Substitutions in a minibinder against a Stenotrophomonas DUF6573 family protein

The binder covered a largely helical face of the target, a DUF6573 family protein from Stenotrophomonas, together with the edge of an adjoining strand. The 72-residue minibinder met this surface with a helix and two strands. All structures and binding outcomes described here were predicted by computation, and none came from an experiment.

Target sequence: MNSNTTPVNEHQAGDAAGFWDDADVIHVMTRANLIDDGSLIEVDDFARRVGFRFPLAISRAVWCELPDTSEQEARLFELLMLAKIAATTSAELDRAMGRPSGNRADFQFDGMDLYLHIGPGDCPKPVLTIMLQGED

Starting binder sequence: DELVLFLLRLLDELLEKVIEVIREKDVTSVRFGYERRPGGTTRFYLEATAKDKDGRESEPRRFELEFRPRRQ

Co-folded model of the target and the binder:
Amino acid sequence: MNSNTTPVNEHQAGDAAGFWDDADVIHVMTRANLIDDGSLIEVDDFARRVGFRFPLAISRAVWCELPDTSEQEARLFELLMLAKIAATTSAELDRAMGRPSGNRADFQFDGMDLYLHIGPGDCPKPVLTIMLQGED
Amino acid sequence: DELVLFLLRLLDELLEKVIEVIREKDVTSVRFGYERRPGGTTRFYLEATAKDKDGRESEPRRFELEFRPRRQ
Repeated sequence: MNSNTTPVNEHQAGDAAGFWDDADVIHVMTRANLIDDGSLIEVDDFARRVGFRFPLAISRAVWCELPDTSEQEARLFELLMLAKIAATTSAELDRAMGRPSGNRADFQFDGMDLYLHIGPGDCPKPVLTIMLQGED
Repeated sequence: DELVLFLLRLLDELLEKVIEVIREKDVTSVRFGYERRPGGTTRFYLEATAKDKDGRESEPRRFELEFRPRRQ
């Protein structure tokens, strides 16, 4: 009858201290791995021209929503322009309200709900990622 | 090249307007949209929400700018 499955498989078990020491192969997807497998597409040259000061990638899902025509580059600049406006405004709003800087700015592009995230990549240096909302 | 210069100028103008709105209206959140429309025009919009002194959020207000890409 029912297809209920346990959400977590554990190969080893023990008390809390032993559990952590022996537990798992932890798979960590680095940003470099995501770029290498095409899950993130780097657009640093275009982003720099718009005024971003950190490396920037967009998710494959976002990339695939851009036209595959001669207009692709223009649409990418428009996307990055909107992301820049959203990021700058979010930072100014946080400052004006006296709250800590957020790490995310939301915006809508051709009916798609997107966001720009700032955070550490594989190194402590900040990197930027544009994704569909809910993709993470 | 001409498209990039146009977009950079547009970026500066839009940022200026957004900052003015934020500072004059006690805005607490903003949302941005950008869309191509039939007929070749493009629309940028800003939806802004403010809070009154009781902490209640206003209905969103939308500000729009419509423009046409450079001719020729």

Each step made one or more substitutions in the parent, meaning the best binder up to that point, and was compared with it.

Step 1. L11A, L14A and L15F changed leucines of the binder helix that all lay against target I85, with L11 also touching target M81 and K84, and L15 target T88. The set was predicted to be strongly unfavorable for binding and was discarded. No reliable complex emerged. The alanines may have removed needed nonpolar bulk, but their effect could not be separated from that of the phenylalanine.

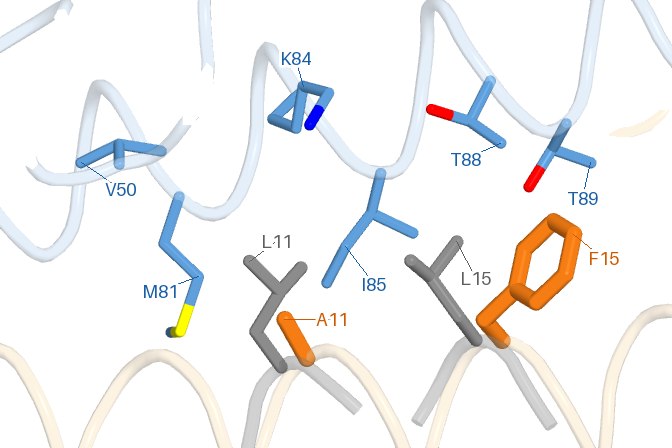
L11A and L15F, with old side chains in gray, new ones in orange, and target residues including M81, K84, I85 and T88 in blue. Throughout, dashed lines are the polar contacts of just the one model drawn; the discussion ignores those that don't recur across predictions.

Step 2. L3R, L11I and F44L were made together. Binder L3 had touched target A74, L11 had met target M81, K84 and I85, and F44 had rested on target L82 and I85. The model indicated impaired binding, and the parent was kept. The variant could not be placed with confidence, so contacts offered no explanation.

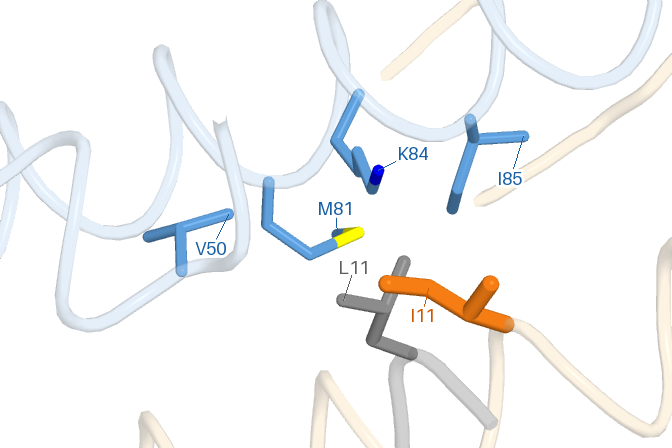
L11I beside target V50, M81, K84 and I85.

Step 3. L11M alone replaced the helix leucine that sat against target M81, K84 and I85. Predicted binding stayed about level, and the substitution was not adopted. Methionine reached the same residues, suggesting that a flexible nonpolar chain of similar size could stand in for leucine.

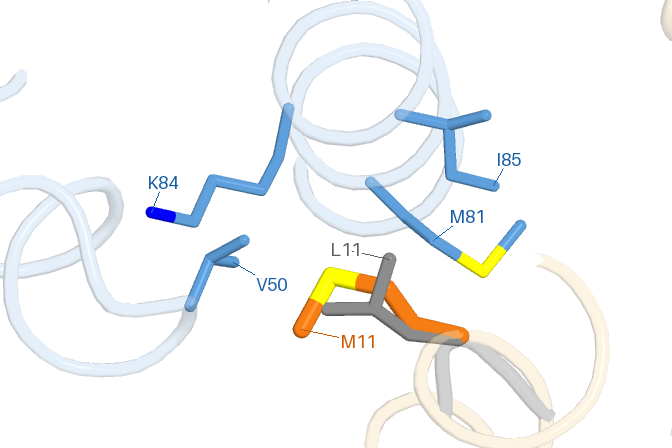
L11M among target V50, M81, K84 and I85.

Step 4. D1L altered the binder's first residue, which had only grazed target R49. The computed consequence was weakened binding, and D1 stayed. No dependable pose was obtained. Loss of an attraction between aspartate and arginine was a possible cause, although their contact in the parent was marginal.

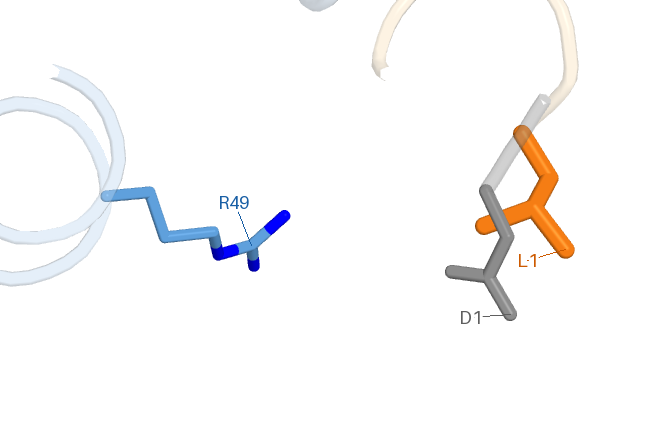
D1L near target R49.

Step 5. T28S removed a methyl group from a residue in the binder's first strand that touched target M97. This seemed to leave predicted affinity about where it was, and the parent was retained. Serine still met the methionine, so the methyl probably contributed little.

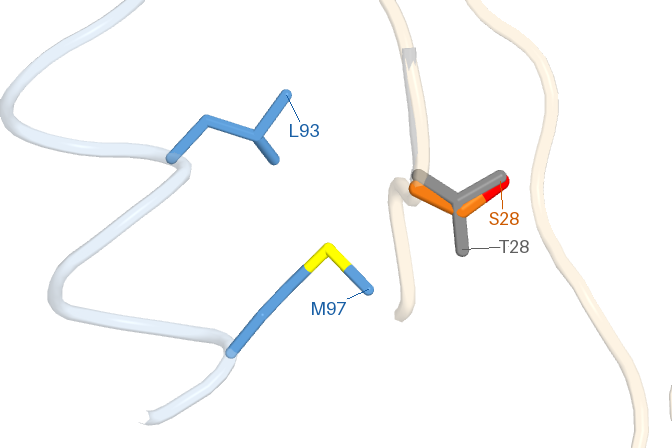
T28S with target L93 and M97.

Step 6. L8E put an acidic residue in the binder helix where leucine had rested on target V50. In short, the prediction was much worse binding, and the variant was dropped. Its bound arrangement was uncertain. A carboxylate is costly to remove from water, which may have made it a poor partner for valine.

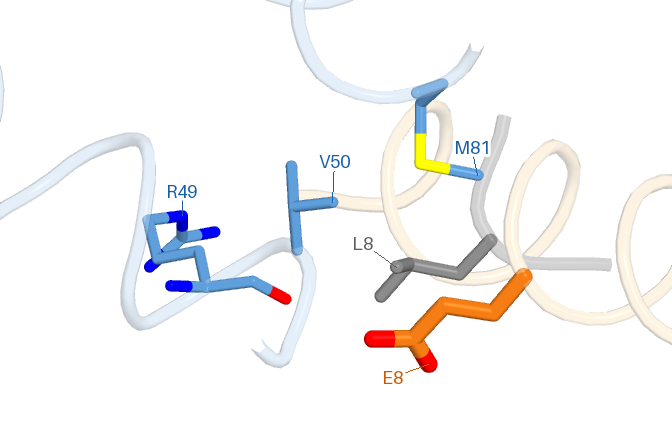
L8E beside target R49, V50 and M81.

Step 7. L8I, S29A and E35P were combined. Binder L8 had contacted target V50, while S29 and E35, in the first strand, had brushed target L93 and D110, respectively. The combination was computed to be unfavorable for binding and was set aside. No pose was trustworthy. Proline might have disturbed the strand at this position, but no substitution could be singled out.

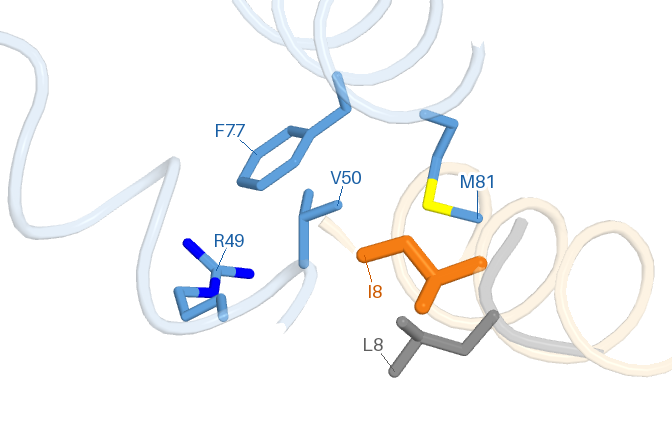
L8I with target R49, V50, F77 and M81.

Step 8. E35L replaced the strand glutamate that lay just within reach of target D110. Modelling returned impaired binding, so E35 remained. The complex was too uncertain to reveal a cause, but removing an acid from the vicinity of another acid evidently brought no net benefit.

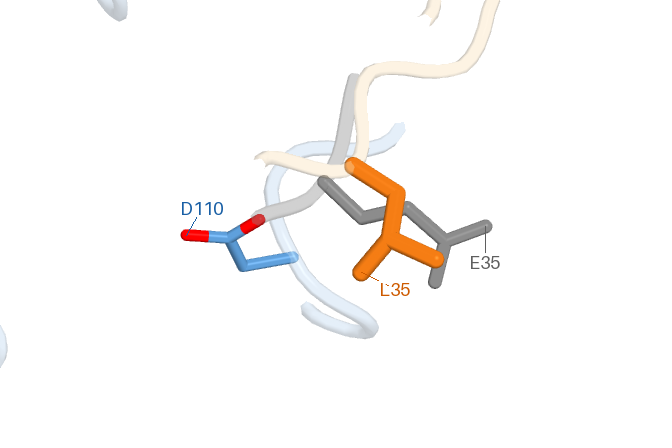
E35L near target D110.

Step 9. Y45W exchanged a tyrosine in the binder's second strand that had hydrogen-bonded to target Q108. Predicted binding went up, and the variant became the parent. Tryptophan lay against the glutamine in place of that bond. Its broader ring may have covered this part of the target strand well enough to outweigh the lost polar interaction.

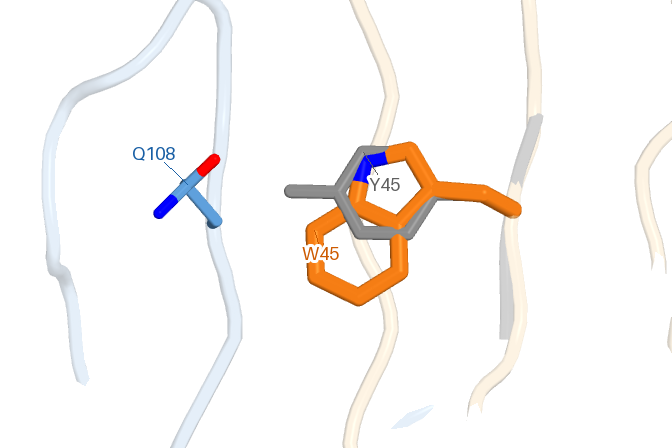
Y45W beside target Q108.

Step 10. L8W enlarged a helix residue that, in the new parent, only skimmed target R49 and V50. The modelled consequence was greatly weakened binding, and leucine was kept. W8 leaned on target M81, which binder Y34 no longer touched. Binder V27 gained contact with target L93, while binder T28 lost target M97. In this parent, the large ring may have shifted the fit of the surrounding interface.

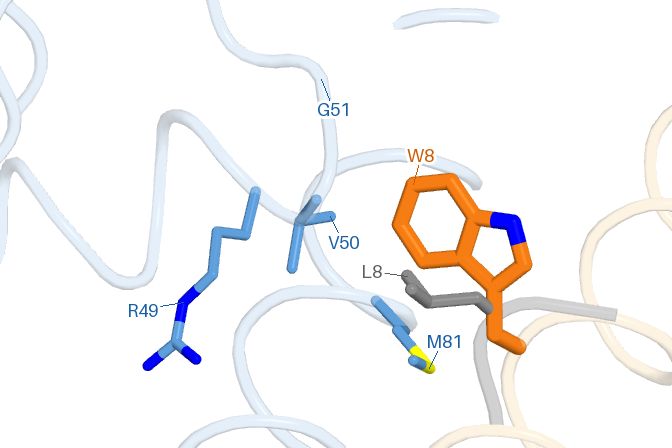
L8W with target R49, V50, G51 and M81.

Step 11. L11M, L15Q and L46F came together. Binder L11 had touched target M81, K84 and I85, L15 had touched target I85 and T88, and L46, in the second strand, had no consistent partner. Predicted affinity appeared higher, and all three were carried forward. Both helix positions kept their contacts, with M11 adding target V50 and Q15 a hydrogen bond to target T89, while F46 made no lasting contact. Since L11M alone had been neutral earlier, the new hydrogen bond was a plausible contributor, though an indirect or joint effect remained possible.

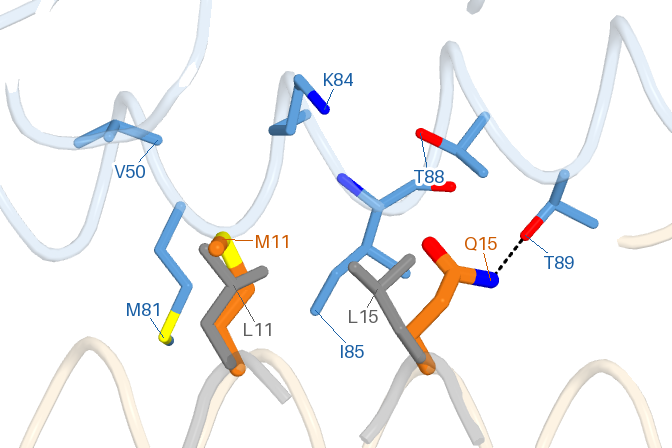
L11M and L15Q along target V50, M81, K84, I85, T88 and T89.

Step 12. Q15H, V27S and E35H were introduced jointly. Binder Q15 had lain on target I85 and T88 and hydrogen-bonded to target T89. Binder V27 had grazed target L93, and E35 target Q108 and D110. The forecast, briefly, was far worse binding, and the parent stood. No credible pose resulted. Histidine may have failed to reproduce glutamine's geometry, but the other changes could equally have been responsible.

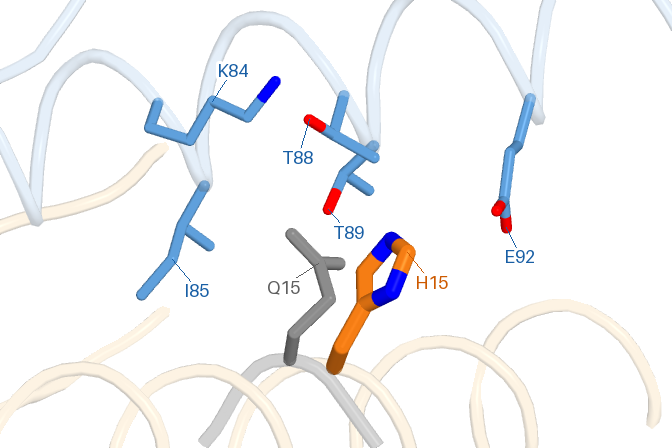
Q15H near target K84, I85, T88, T89 and E92.

Step 13. V27L lengthened a binder loop residue in glancing contact with target L93. It was predicted to be unfavorable for binding and was not kept. Leucine only brushed target L93 and M97. The hydrogen bond from binder Q15 moved from target T89 to T88, binder V30 lost target T89, and binder I22 gained target E92. The extra bulk may have displaced its neighbours without supplying firm packing of its own.

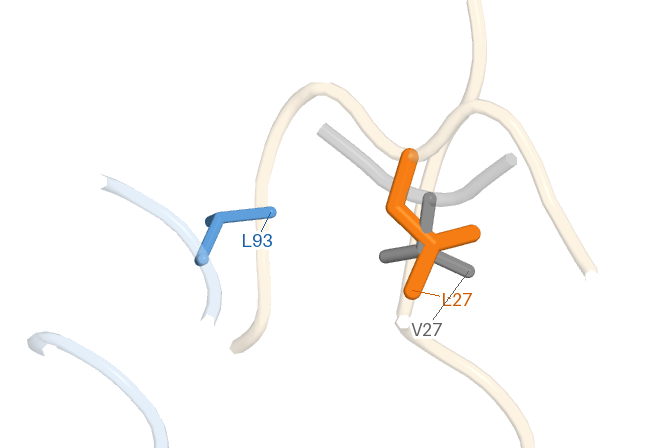
V27L beside target L93.

Step 14. V18T, I22F and V30I changed binder residues clustered on target T89, with I22 also touching target L93. The model showed severely impaired binding, and the set was rejected. T18 had no stable contact, and F22 and I30 only skimmed target T89 and L93. Binder V4, M11 and L14 lost target F77, V50 and I85, respectively, although binder L8 gained target M81. Reshaping the cluster probably unsettled much of the helix.

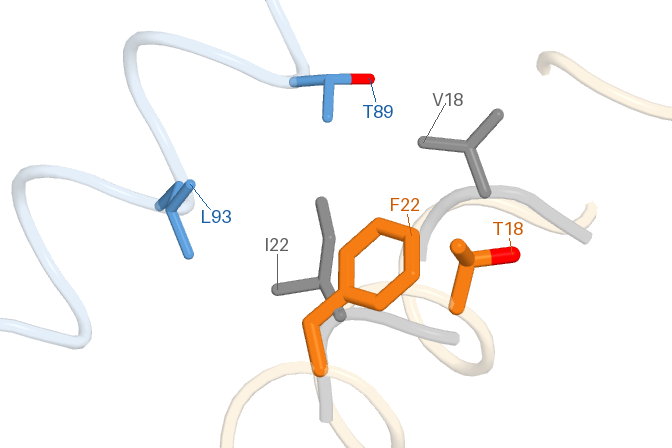
I22F and V18T with target T89 and L93.

Step 15. M11F, Q15K and F32H were applied together. Binder M11 had touched target V50, M81, K84 and I85, and Q15 had engaged target I85, T88 and T89. Binder F32, in the first strand, had covered target I85, A86 and T89. Computed binding went down, leaving the parent in place. F11 met target M81, L82 and I85, K15 kept only target T88, and H32 traded its packing for a hydrogen bond to target T89. Among other shifts, binder L14 lost target I85. Poorer coverage of that isoleucine may have contributed.

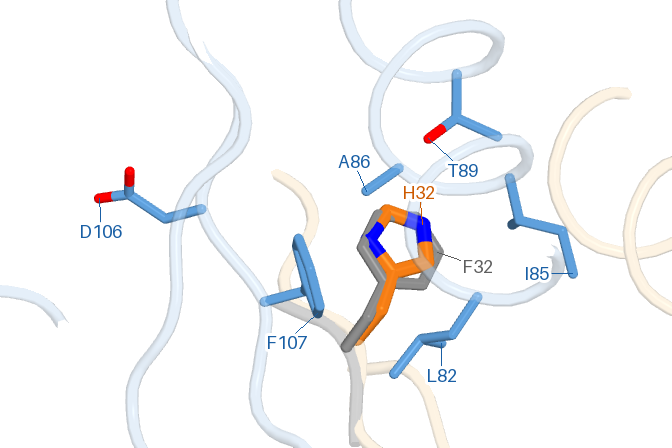
F32H among target L82, I85, A86, T89 and F107.

Step 16. F32P replaced the phenylalanine that lay on target I85, A86 and T89 and shared a backbone hydrogen bond with target Q108. The predicted consequence was strengthened binding, and this variant became the parent. Proline nestled against target L82, I85, A86 and F107 and kept the backbone bond, presumably through its carbonyl, since it has no amide hydrogen. Binder Q15 switched its hydrogen bond to target T88. Binder L7 and I22 gained target M81 and E92, while binder M11 and T28 lost target V50 and M97. The compact nonpolar ring may have fitted better between the target's helix and strand while stiffening the binder backbone.

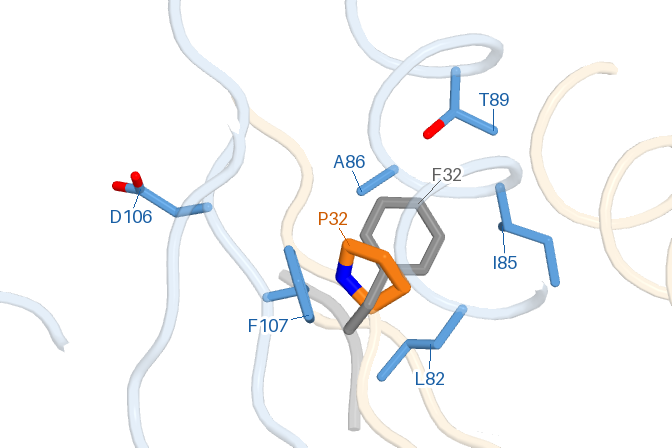
F32P among target L82, I85, A86, T89 and F107.

Step 17. E13A shortened a glutamate in the binder helix that had no persistent contact with the target. It appeared to leave modelled affinity roughly unchanged and was not taken forward. Alanine also stayed clear of the target, which probably explained the tolerance.

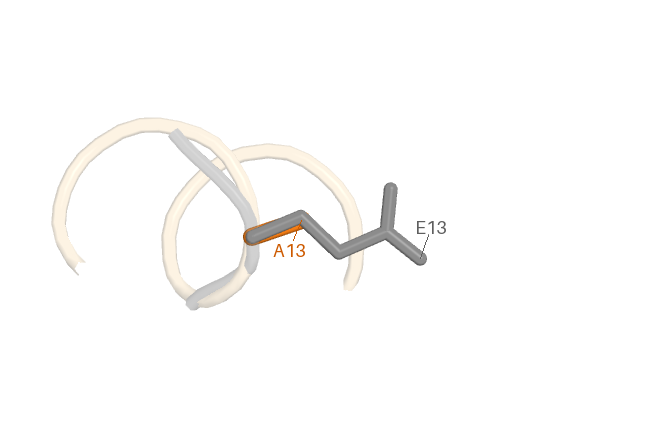
E13A, with no target residue close enough to be drawn.

Step 18. L8W, D12L and G40N were combined. Binder L8 had rested on target V50, whereas D12 in the helix and G40 in the second strand lacked regular partners. In brief, the prediction was little change in binding, and the parent was kept. W8 lay on target M81, K84 and I85, L12 grazed target I85, and N40 found no partner. Binder V30 and F46 gained contacts as binder L3 and L7 lost some, perhaps in balance. The contrast with step 10 suggested that the cost of W8 depended on the surrounding sequence.

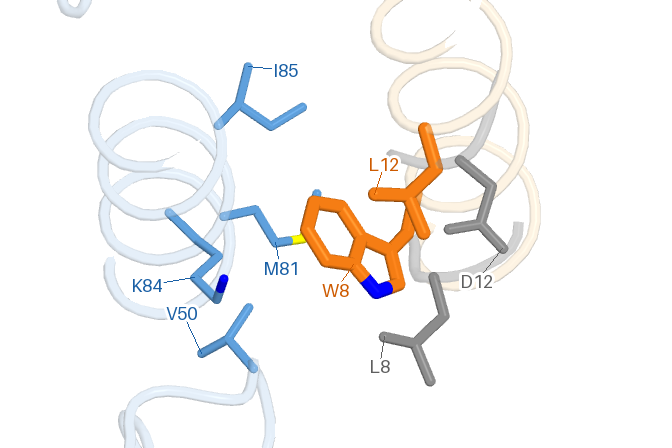
L8W and D12L near target V50, M81, K84 and I85, with the old binder laid onto the new pose.

The best design was the one from step 16, carrying L11M, L15Q, F32P, Y45W and L46F. It was predicted to bind far better than the starting design, and its interface was modelled with confidence.

Final binder sequence: DELVLFLLRLMDELQEKVIEVIREKDVTSVRPGYERRPGGTTRFWFEATAKDKDGRESEPRRFELEFRPRRQ

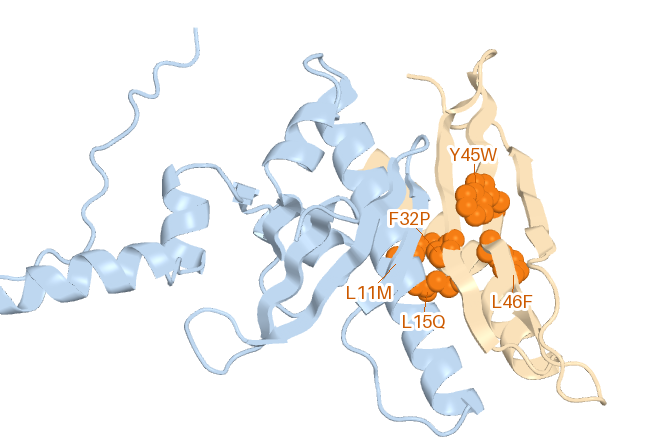
The whole final complex, with the target in pale blue, the binder in pale orange and side chains that differ from the start as orange spheres.

Overall, the predictions favored a binder helix with medium-sized nonpolar side chains. Binder L7, L10, M11 and L14 covered the patch around target M81 and I85, binder L8 met target V50, and binder V18 and I22 joined V30 around target T89. Glutamine suited binder position 15, combining packing with a hydrogen bond, although it was never introduced alone. At the margins, binder D1 formed a salt bridge with target R49, binder R23 with target E92, and binder R36 with target E71 and E78.

In the binder strands, the predictions favored proline at position 32 and tryptophan at 45. Binder P32 and Y34 made backbone hydrogen bonds to target Q108, and the aromatic rings of binder Y34 and F44 covered target L82. The predictions argued against an acid at binder position 8 and against leucine at 1, 27 or 35, while tryptophan at 8 was at best tolerated. On the weaker evidence of combined substitutions, they also disfavored trimming positions 11 and 14 to alanine or reshaping the cluster at 18, 22 and 30.